Mutating a helical minibinder against a Dyadobacter DUF4397 protein

The binder covers a set of strands and their adjoining loops on a DUF4397 domain-containing protein from Dyadobacter, a surface where exposed leucine and phenylalanine lie among serines and charged residues. All structures and binding outcomes described here come from computational prediction, not from measurement.

Target sequence: MKKLLLCMVAIMALLNFSCSRDKAMDSDVEAKNEVQIRIKNASLLPYQNIEVNTSGGVNNFGNLPDNQVSEYKTFNFAYPYSFVKLQINGEPYIIEPTDYAGLNRLENGKYTYEISLDPEGNQIFMSLLKDDVMN

Starting design, 64 residues: SMSWEERQRIVQKLQSIVLTLSRLKIYYKALADKGDEEAKKILKIIKKKGREYFDEKIKYSQRI

Co-folded model of the target and the binder:
Amino acid sequence: MKKLLLCMVAIMALLNFSCSRDKAMDSDVEAKNEVQIRIKNASLLPYQNIEVNTSGGVNNFGNLPDNQVSEYKTFNFAYPYSFVKLQINGEPYIIEPTDYAGLNRLENGKYTYEISLDPEGNQIFMSLLKDDVMN
Amino acid sequence: SMSWEERQRIVQKLQSIVLTLSRLKIYYKALADKGDEEAKKILKIIKKKGREYFDEKIKYSQRI
């Protein structure tokens, strides 16, 4: 238990990296499309064939082992939750929003869709995390 | 109202608890399957607490 807590703290320490290279402000072109999302598997089971549709784009994140994060992928826009389809042990799991009523689109930035599995294994849930630092 | 950063910190702490309880559930399930009666009692508590912390995490996550 104590070692797991230390691992979580160490993960937070990996956020800081050089940001001086992306300061080329002579071009303004891509500020409007900078919603980058990665997936975190917040379960003890591997996820397979992860597909995300934010209405601002569709990206496939492939397979993701337990407790791992994917690479970031870009969406034109997204919301605090999204349509997701994936498999766990060959069984399909889906998050299918009924609507996005009352939600604002995410501001530009980097985010993590953390996808967890309920304790009985019946359905998946999504939590939004805003990531502090762009790499 | 609660800041977004504070809410996210709470969600991350709750996830850590949920994950720990999930691992403990596996451990105590194995003992209970061997007939350990105390492990059966502990397992019931872990399942109850695991559901409670998971539901709390979801409530905080869905208010962003």

In the starting model, the binder's helix 1 runs from the target's strand residues L129 and K130 to its loop residues A42 and L44. Helix 2 crosses the target's strands at E114, S116, F125 and S127 and reaches the acidic loop of D118, P119 and E120. Each variant is made from, and compared with, the working design, meaning the best design so far. Mutations carry forward only where stated.

1. K25R+K57R replaces two binder lysines. K25 in helix 1 only grazes target P119, while K57 in helix 2 forms a salt bridge with target E114 and a hydrogen bond to S116. The result is a large predicted loss, and the binder has no reliable placement. Arginine keeps the charge, so its longer, broader shape may be at fault.

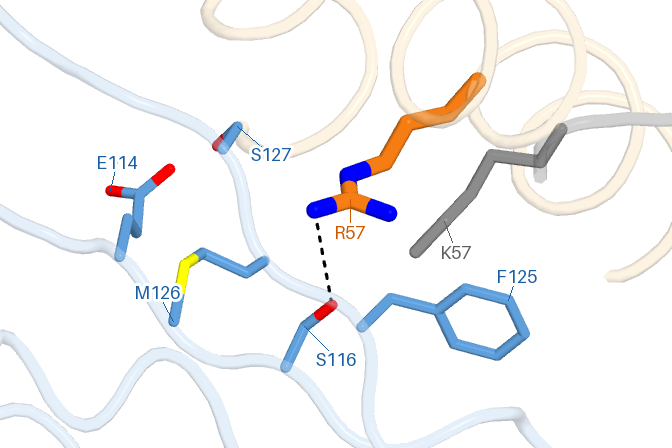
K57R near target E114, S116 and S127, with the old side chain in gray, the new one in orange and target residues in blue. These views use one predicted model apiece and draw its polar contacts as dashes; only those that persist from model to model count as bonds in the text.

2. K44E reverses the charge of a helix 2 residue that makes no lasting contact with the target. The variant performs about like the working design in silico. Although the binder shifts position, the glutamate also finds no steady partner, which suggests that charge matters little here.

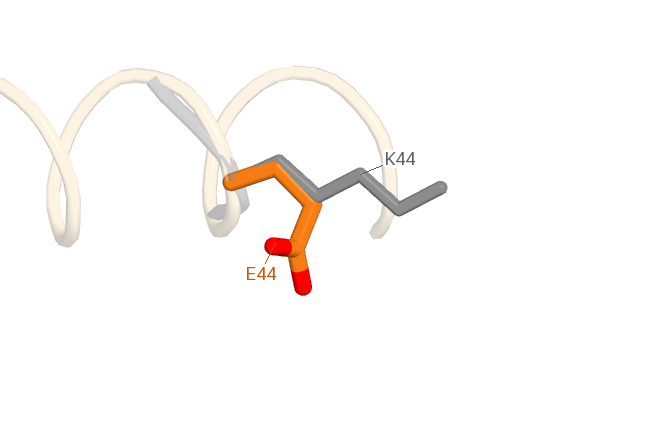
K44E, with no target residue near enough to be drawn.

3. R51N+F54R alters two helix 2 residues. R51 forms salt bridges with target D118 and E120 and rests against P119, while F54 lies against target L117, D118, P119 and F125. The variant underperforms badly in silico, with no dependable bound arrangement. It gives up both a positive charge beside the acidic loop and an aromatic ring on a largely nonpolar patch, and either could explain the result.

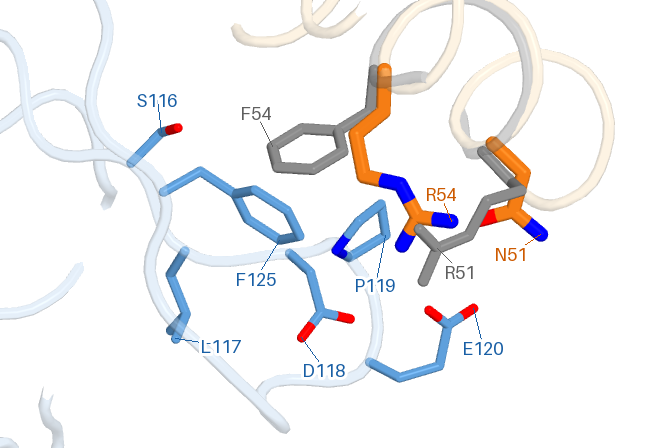
R51N and F54R beside target L117, D118, P119, E120 and F125.

4. I58Y+I64L changes I58, which touches target F125 from helix 2, and the binder's terminal I64, which has no steady contact. A large predicted loss follows. The model cannot settle on a complex. Tyrosine may be too bulky for the space beside F125, though its effect cannot be separated from that of I64L.

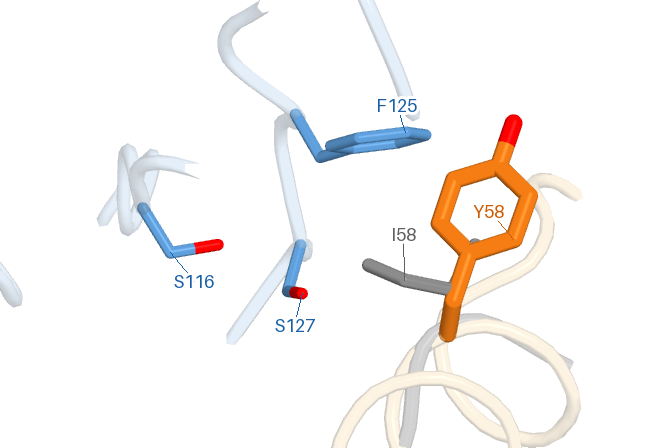
I58Y among target S116, F125 and S127.

5. Q12I puts a nonpolar side chain in helix 1, where glutamine just brushes target L129. This brings a large predicted gain, and the variant becomes the working design. The isoleucine has no steady target contact in this model, so the contacts do not explain the improvement.

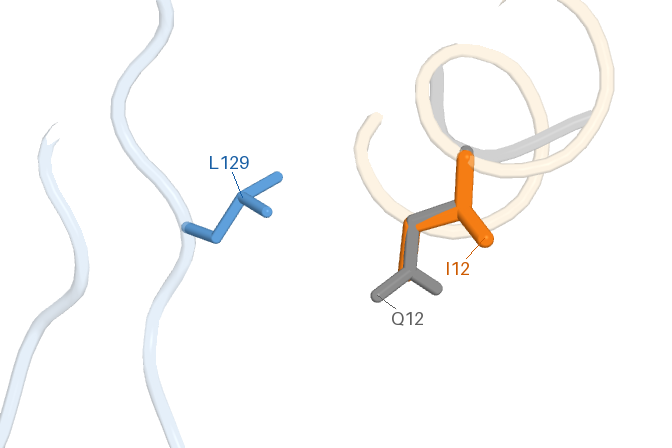
Q12I and target L129.

6. Q15H+I58H places a histidine in each helix. Binder Q15 lies against target A42 and hydrogen bonds to its backbone, and I58 contacts target F125. In silico, the variant underperforms by a wide margin, and its position on the target is uncertain. Histidine may miss the backbone bond at position 15, or be too polar and wide at position 58.

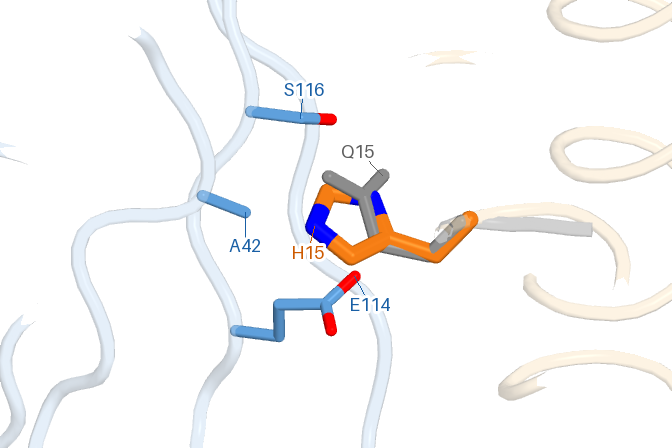
Q15H near target A42, E114 and S116.

7. R23F+F54W changes R23, which rests on target L44 from helix 1, and enlarges the ring at F54, which covers target L117 through P119 and F125. The predicted loss is large. The binder shifts, and its new F23 scarcely reaches L44. W54 keeps the old contacts and adds target S116, but binder R51 loses its salt bridge to D118, and binder S61 leans on F125 instead of S127. The larger ring may displace helix 2, although R23F could also contribute.

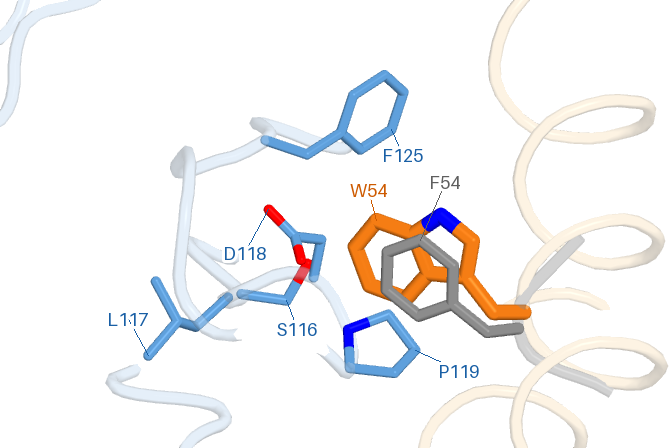
F54W against target S116, L117, D118, P119 and F125.

8. Q8H replaces a helix 1 glutamine that lies along target L129 and K130 and hydrogen bonds to the K130 backbone. This single mutation causes a large predicted loss. No well-defined complex emerges, plausibly because the rigid ring cannot present a polar group to the backbone as the flexible glutamine does.

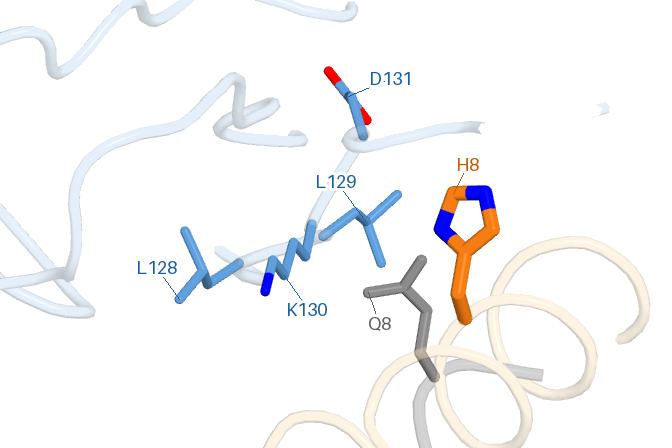
Q8H beside target L128, L129, K130 and D131.

9. R51A+K57M removes two positive charges from helix 2, those paired with target D118 and E120 (R51) and with target E114 (K57). The variant strongly underperforms in silico and cannot be placed with confidence. Neither replacement can form a salt bridge, so these acidic target residues are probably left without partners.

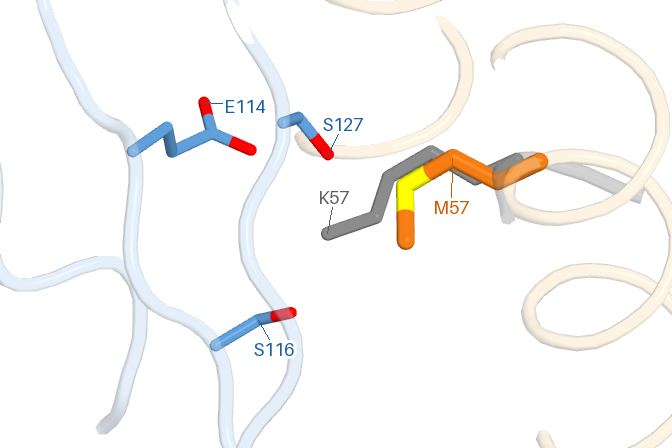
K57M near target E114, S116 and S127.

10. K57H changes only the binder lysine that bonds to target E114 and S116. The outcome is a large predicted loss. Histidine makes a hydrogen bond to E114, but the salt bridge and the S116 bond disappear, the binder moves, and its Q15 loses the bond to the target A42 backbone. A short, mostly neutral side chain appears unable to stand in for lysine's reach and charge.

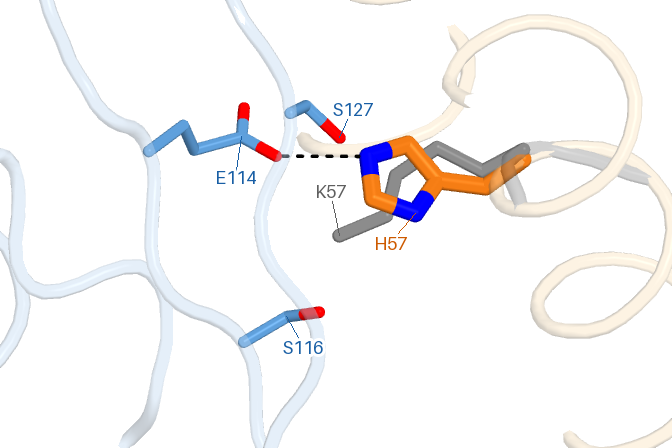
K57H with target E114, S116 and S127.

11. V11I+I58V adds a carbon to V11 in helix 1, which grazes target L129, and removes one from I58, which touches target F125. The variant outperforms the working design in silico and replaces it. I11 lightly brushes target E114, S127 and L129, and V58 retains the F125 contact. Elsewhere, binder L19 gains contact with target A42 and S43, and binder I64 with target P80. Together the two small changes may let the helices seat better.

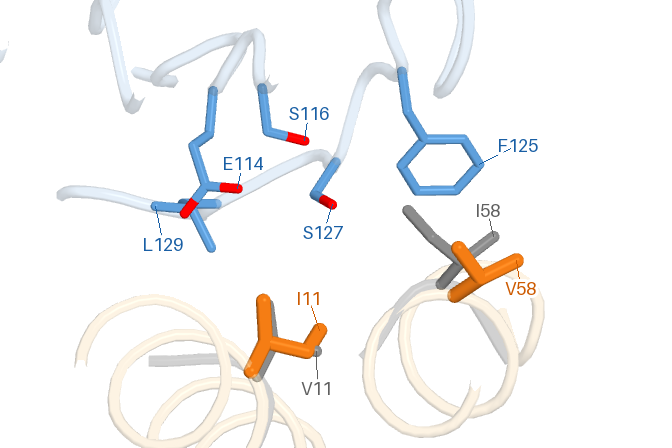
V11I and I58V near target E114, F125, S127 and L129.

12. K57R is now made alone, at a lysine that bonds to target E114 and S116 and, in this working design, also touches F125. There is a large predicted loss, with no reliable binding mode. Positive charge is evidently not enough, and lysine's compact amino group probably fits between E114 and S116 better than a broad guanidinium group.

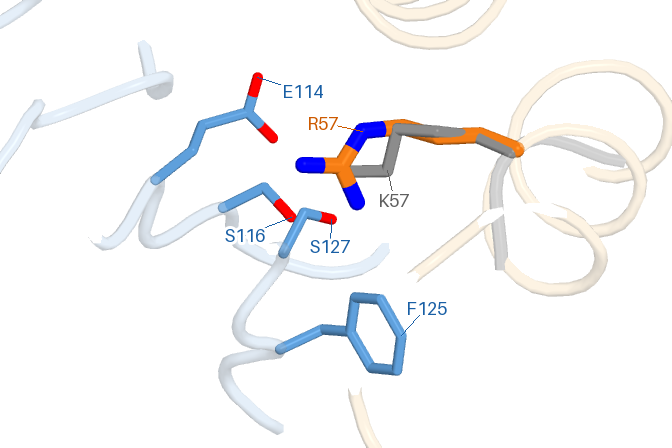
K57R among target E114, S116, F125 and S127.

13. I12F+L19I reshapes two nonpolar residues of helix 1. I12 by now contacts target L129, and L19 lies across target A42, S43 and L44. The variant underperforms sharply in silico, and no trustworthy complex is obtained. Both positions stay hydrophobic, which points to shape: phenylalanine may crowd the strand, or isoleucine, branched nearer the backbone, may fit the loop poorly.

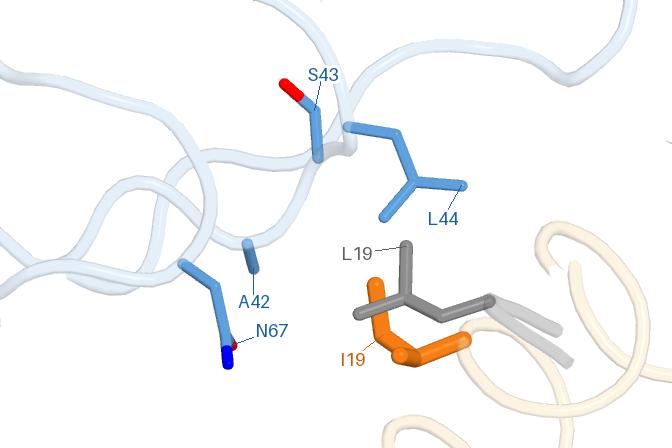
L19I beside target A42, S43, L44 and N67.

14. Q15R+I46T changes Q15, which touches target A42 and E114 and bonds to the A42 backbone, and I46, a helix 2 residue without steady target contact. The pair yields a predicted gain, and both mutations enter the working design. R15 contacts target K40, A42 and E114 and forms a salt bridge with E114, while T46 stays out of the interface. Binder K57 adds a hydrogen bond to target S127, though I12 loses target L129 and L19 loses target A42. The new salt bridge plausibly outweighs repulsion from the nearby K40, but a contribution from I46T is not excluded.

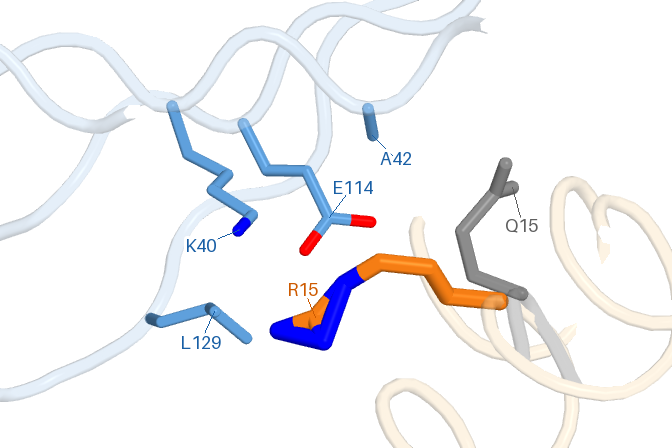
Q15R near target K40, A42, E114 and L129.

15. W4M+Q8R alters the start of helix 1, where W4 rests on target L128 and K130, and Q8 touches L129 and bonds to the K130 backbone. The prediction is essentially unchanged, so the working design stays. In a shifted complex, M4 hardly touches K130. R8 keeps the backbone bond and forms a salt bridge with target D131, but approaches the positive target R38. These advantages and costs may cancel.

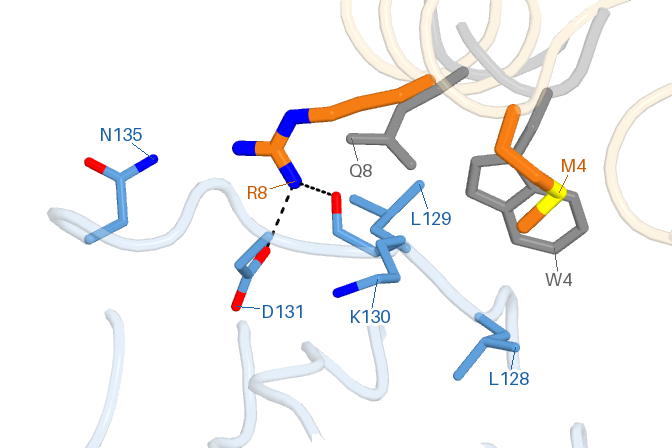
W4M and Q8R beside target L128, L129, K130 and D131.

16. E6Y replaces a helix 1 glutamate that has only marginal contact with target S20. The variant shows a large predicted loss and has no dependable placement. So faint a contact does not account for the result.

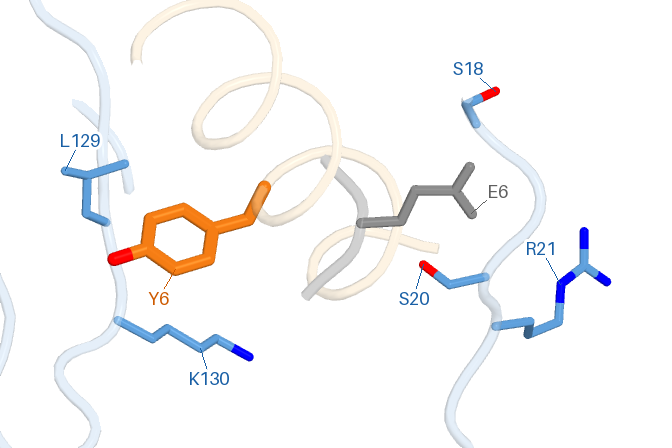
E6Y with target S18, S20, R21, L129 and K130.

17. R9L+R15E removes two arginines from helix 1. R9 has no steady target partner, whereas R15 touches target K40 and A42 and pairs with E114. In silico, this variant underperforms greatly. E15 still touches A42 and E114, but now sets one negative charge beside another. The binder shifts, its R7 and K57 lose hydrogen bonds to the target L128 backbone and S127 respectively, and its I11 loses target L129. Repulsion from E114 is the likeliest cause, although R9L is not tested separately.

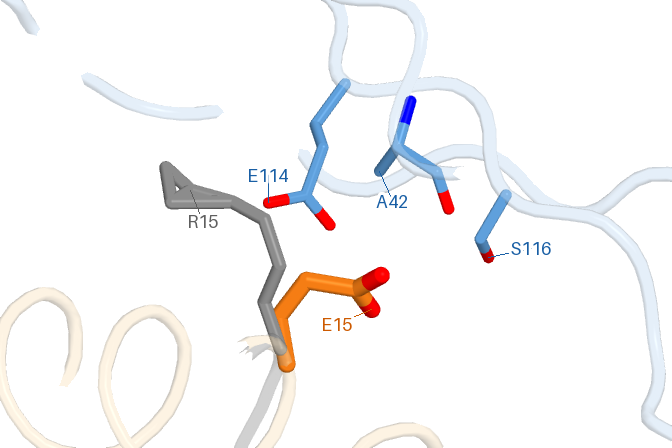
R15E near target A42, E114 and S116.

18. Q8G+K41E removes the binder side chain that contacts target L129 and bonds to the K130 backbone, and reverses a helix 2 charge with no steady target contact. A large predicted loss results, leaving the bound arrangement unresolved. Glycine cannot supply those side-chain contacts and tends to weaken helices, which makes Q8G the more probable cause.

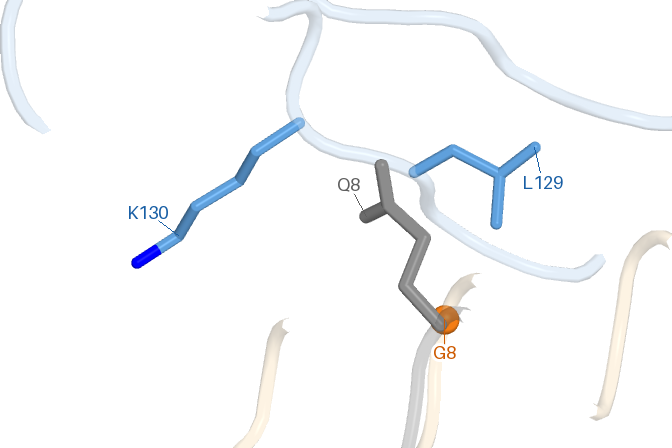
Q8G beside target L129 and K130.

19. E37K+S61A changes two helix 2 residues. E37 makes no lasting target contact, while S61 touches and hydrogen bonds to target S127. The variant underperforms heavily in silico, and the model finds no convincing complex. Removal of the serine hydroxyl is a reasonable explanation, but the charge reversal may also matter.

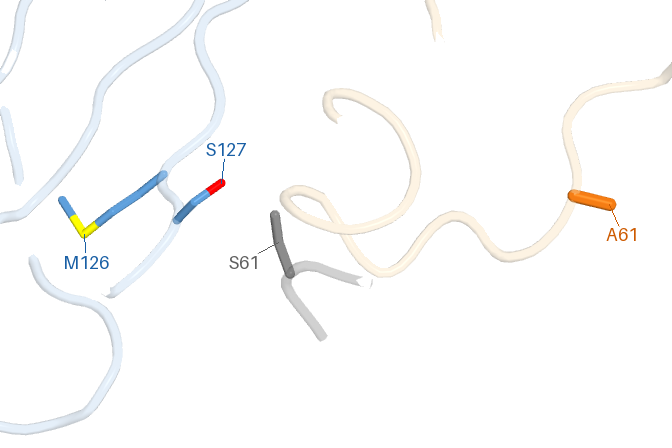
S61A near target M126 and S127.

The best design overall is variant 14, which carries V11I+Q12I+Q15R+I46T+I58V. It shows a large predicted gain over the starting design, and its interface is modelled with confidence.

Final design: SMSWEERQRIIIKLRSIVLTLSRLKIYYKALADKGDEEAKKILKITKKKGREYFDEKVKYSQRI

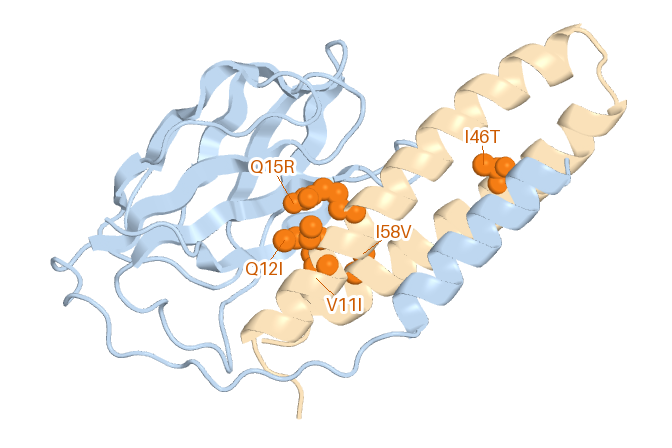
The final complex, with the target in pale blue, the binder in pale orange and the side chains that differ from the start as orange spheres.

The predictions favor a binder that meets the target's acidic residues with positive charges of suitable shape. The clearest requirement is lysine at binder position 57, reaching target E114, S116 and S127, since arginine and histidine each cause a large predicted loss on their own. Arginine at 15, facing target E114, and arginine at 51, facing target D118 and E120, also appear favored, though that evidence comes from paired mutations.

For nonpolar packing, the models favor binder F54 against target L117, P119 and F125, a small aliphatic residue such as valine at 58, leucine at 19 on the target's S43 and L44, and isoleucine at 11 near target L129. Isoleucine at 12 gives the only predicted gain traceable to a single mutation, although its contacts do not show why. Position 8 appears to need a flexible side chain that bonds to the target K130 backbone, as glutamine and arginine do, and serine at 61 supplies a hydrogen bond to target S127. In the final model, binder I17, L21, L24, Y28 and Y53 also meet the target's helical residues L4, M8, M12 and L15, but no variant tests them.

The predictions disfavor histidine at binder position 8 and tyrosine at 6. With less certainty, because each came with a second mutation, they also argue against glycine at 8, negative charge at 15, loss of the charge at 51 or the hydroxyl at 61, tryptophan or arginine at 54, and rings at 58.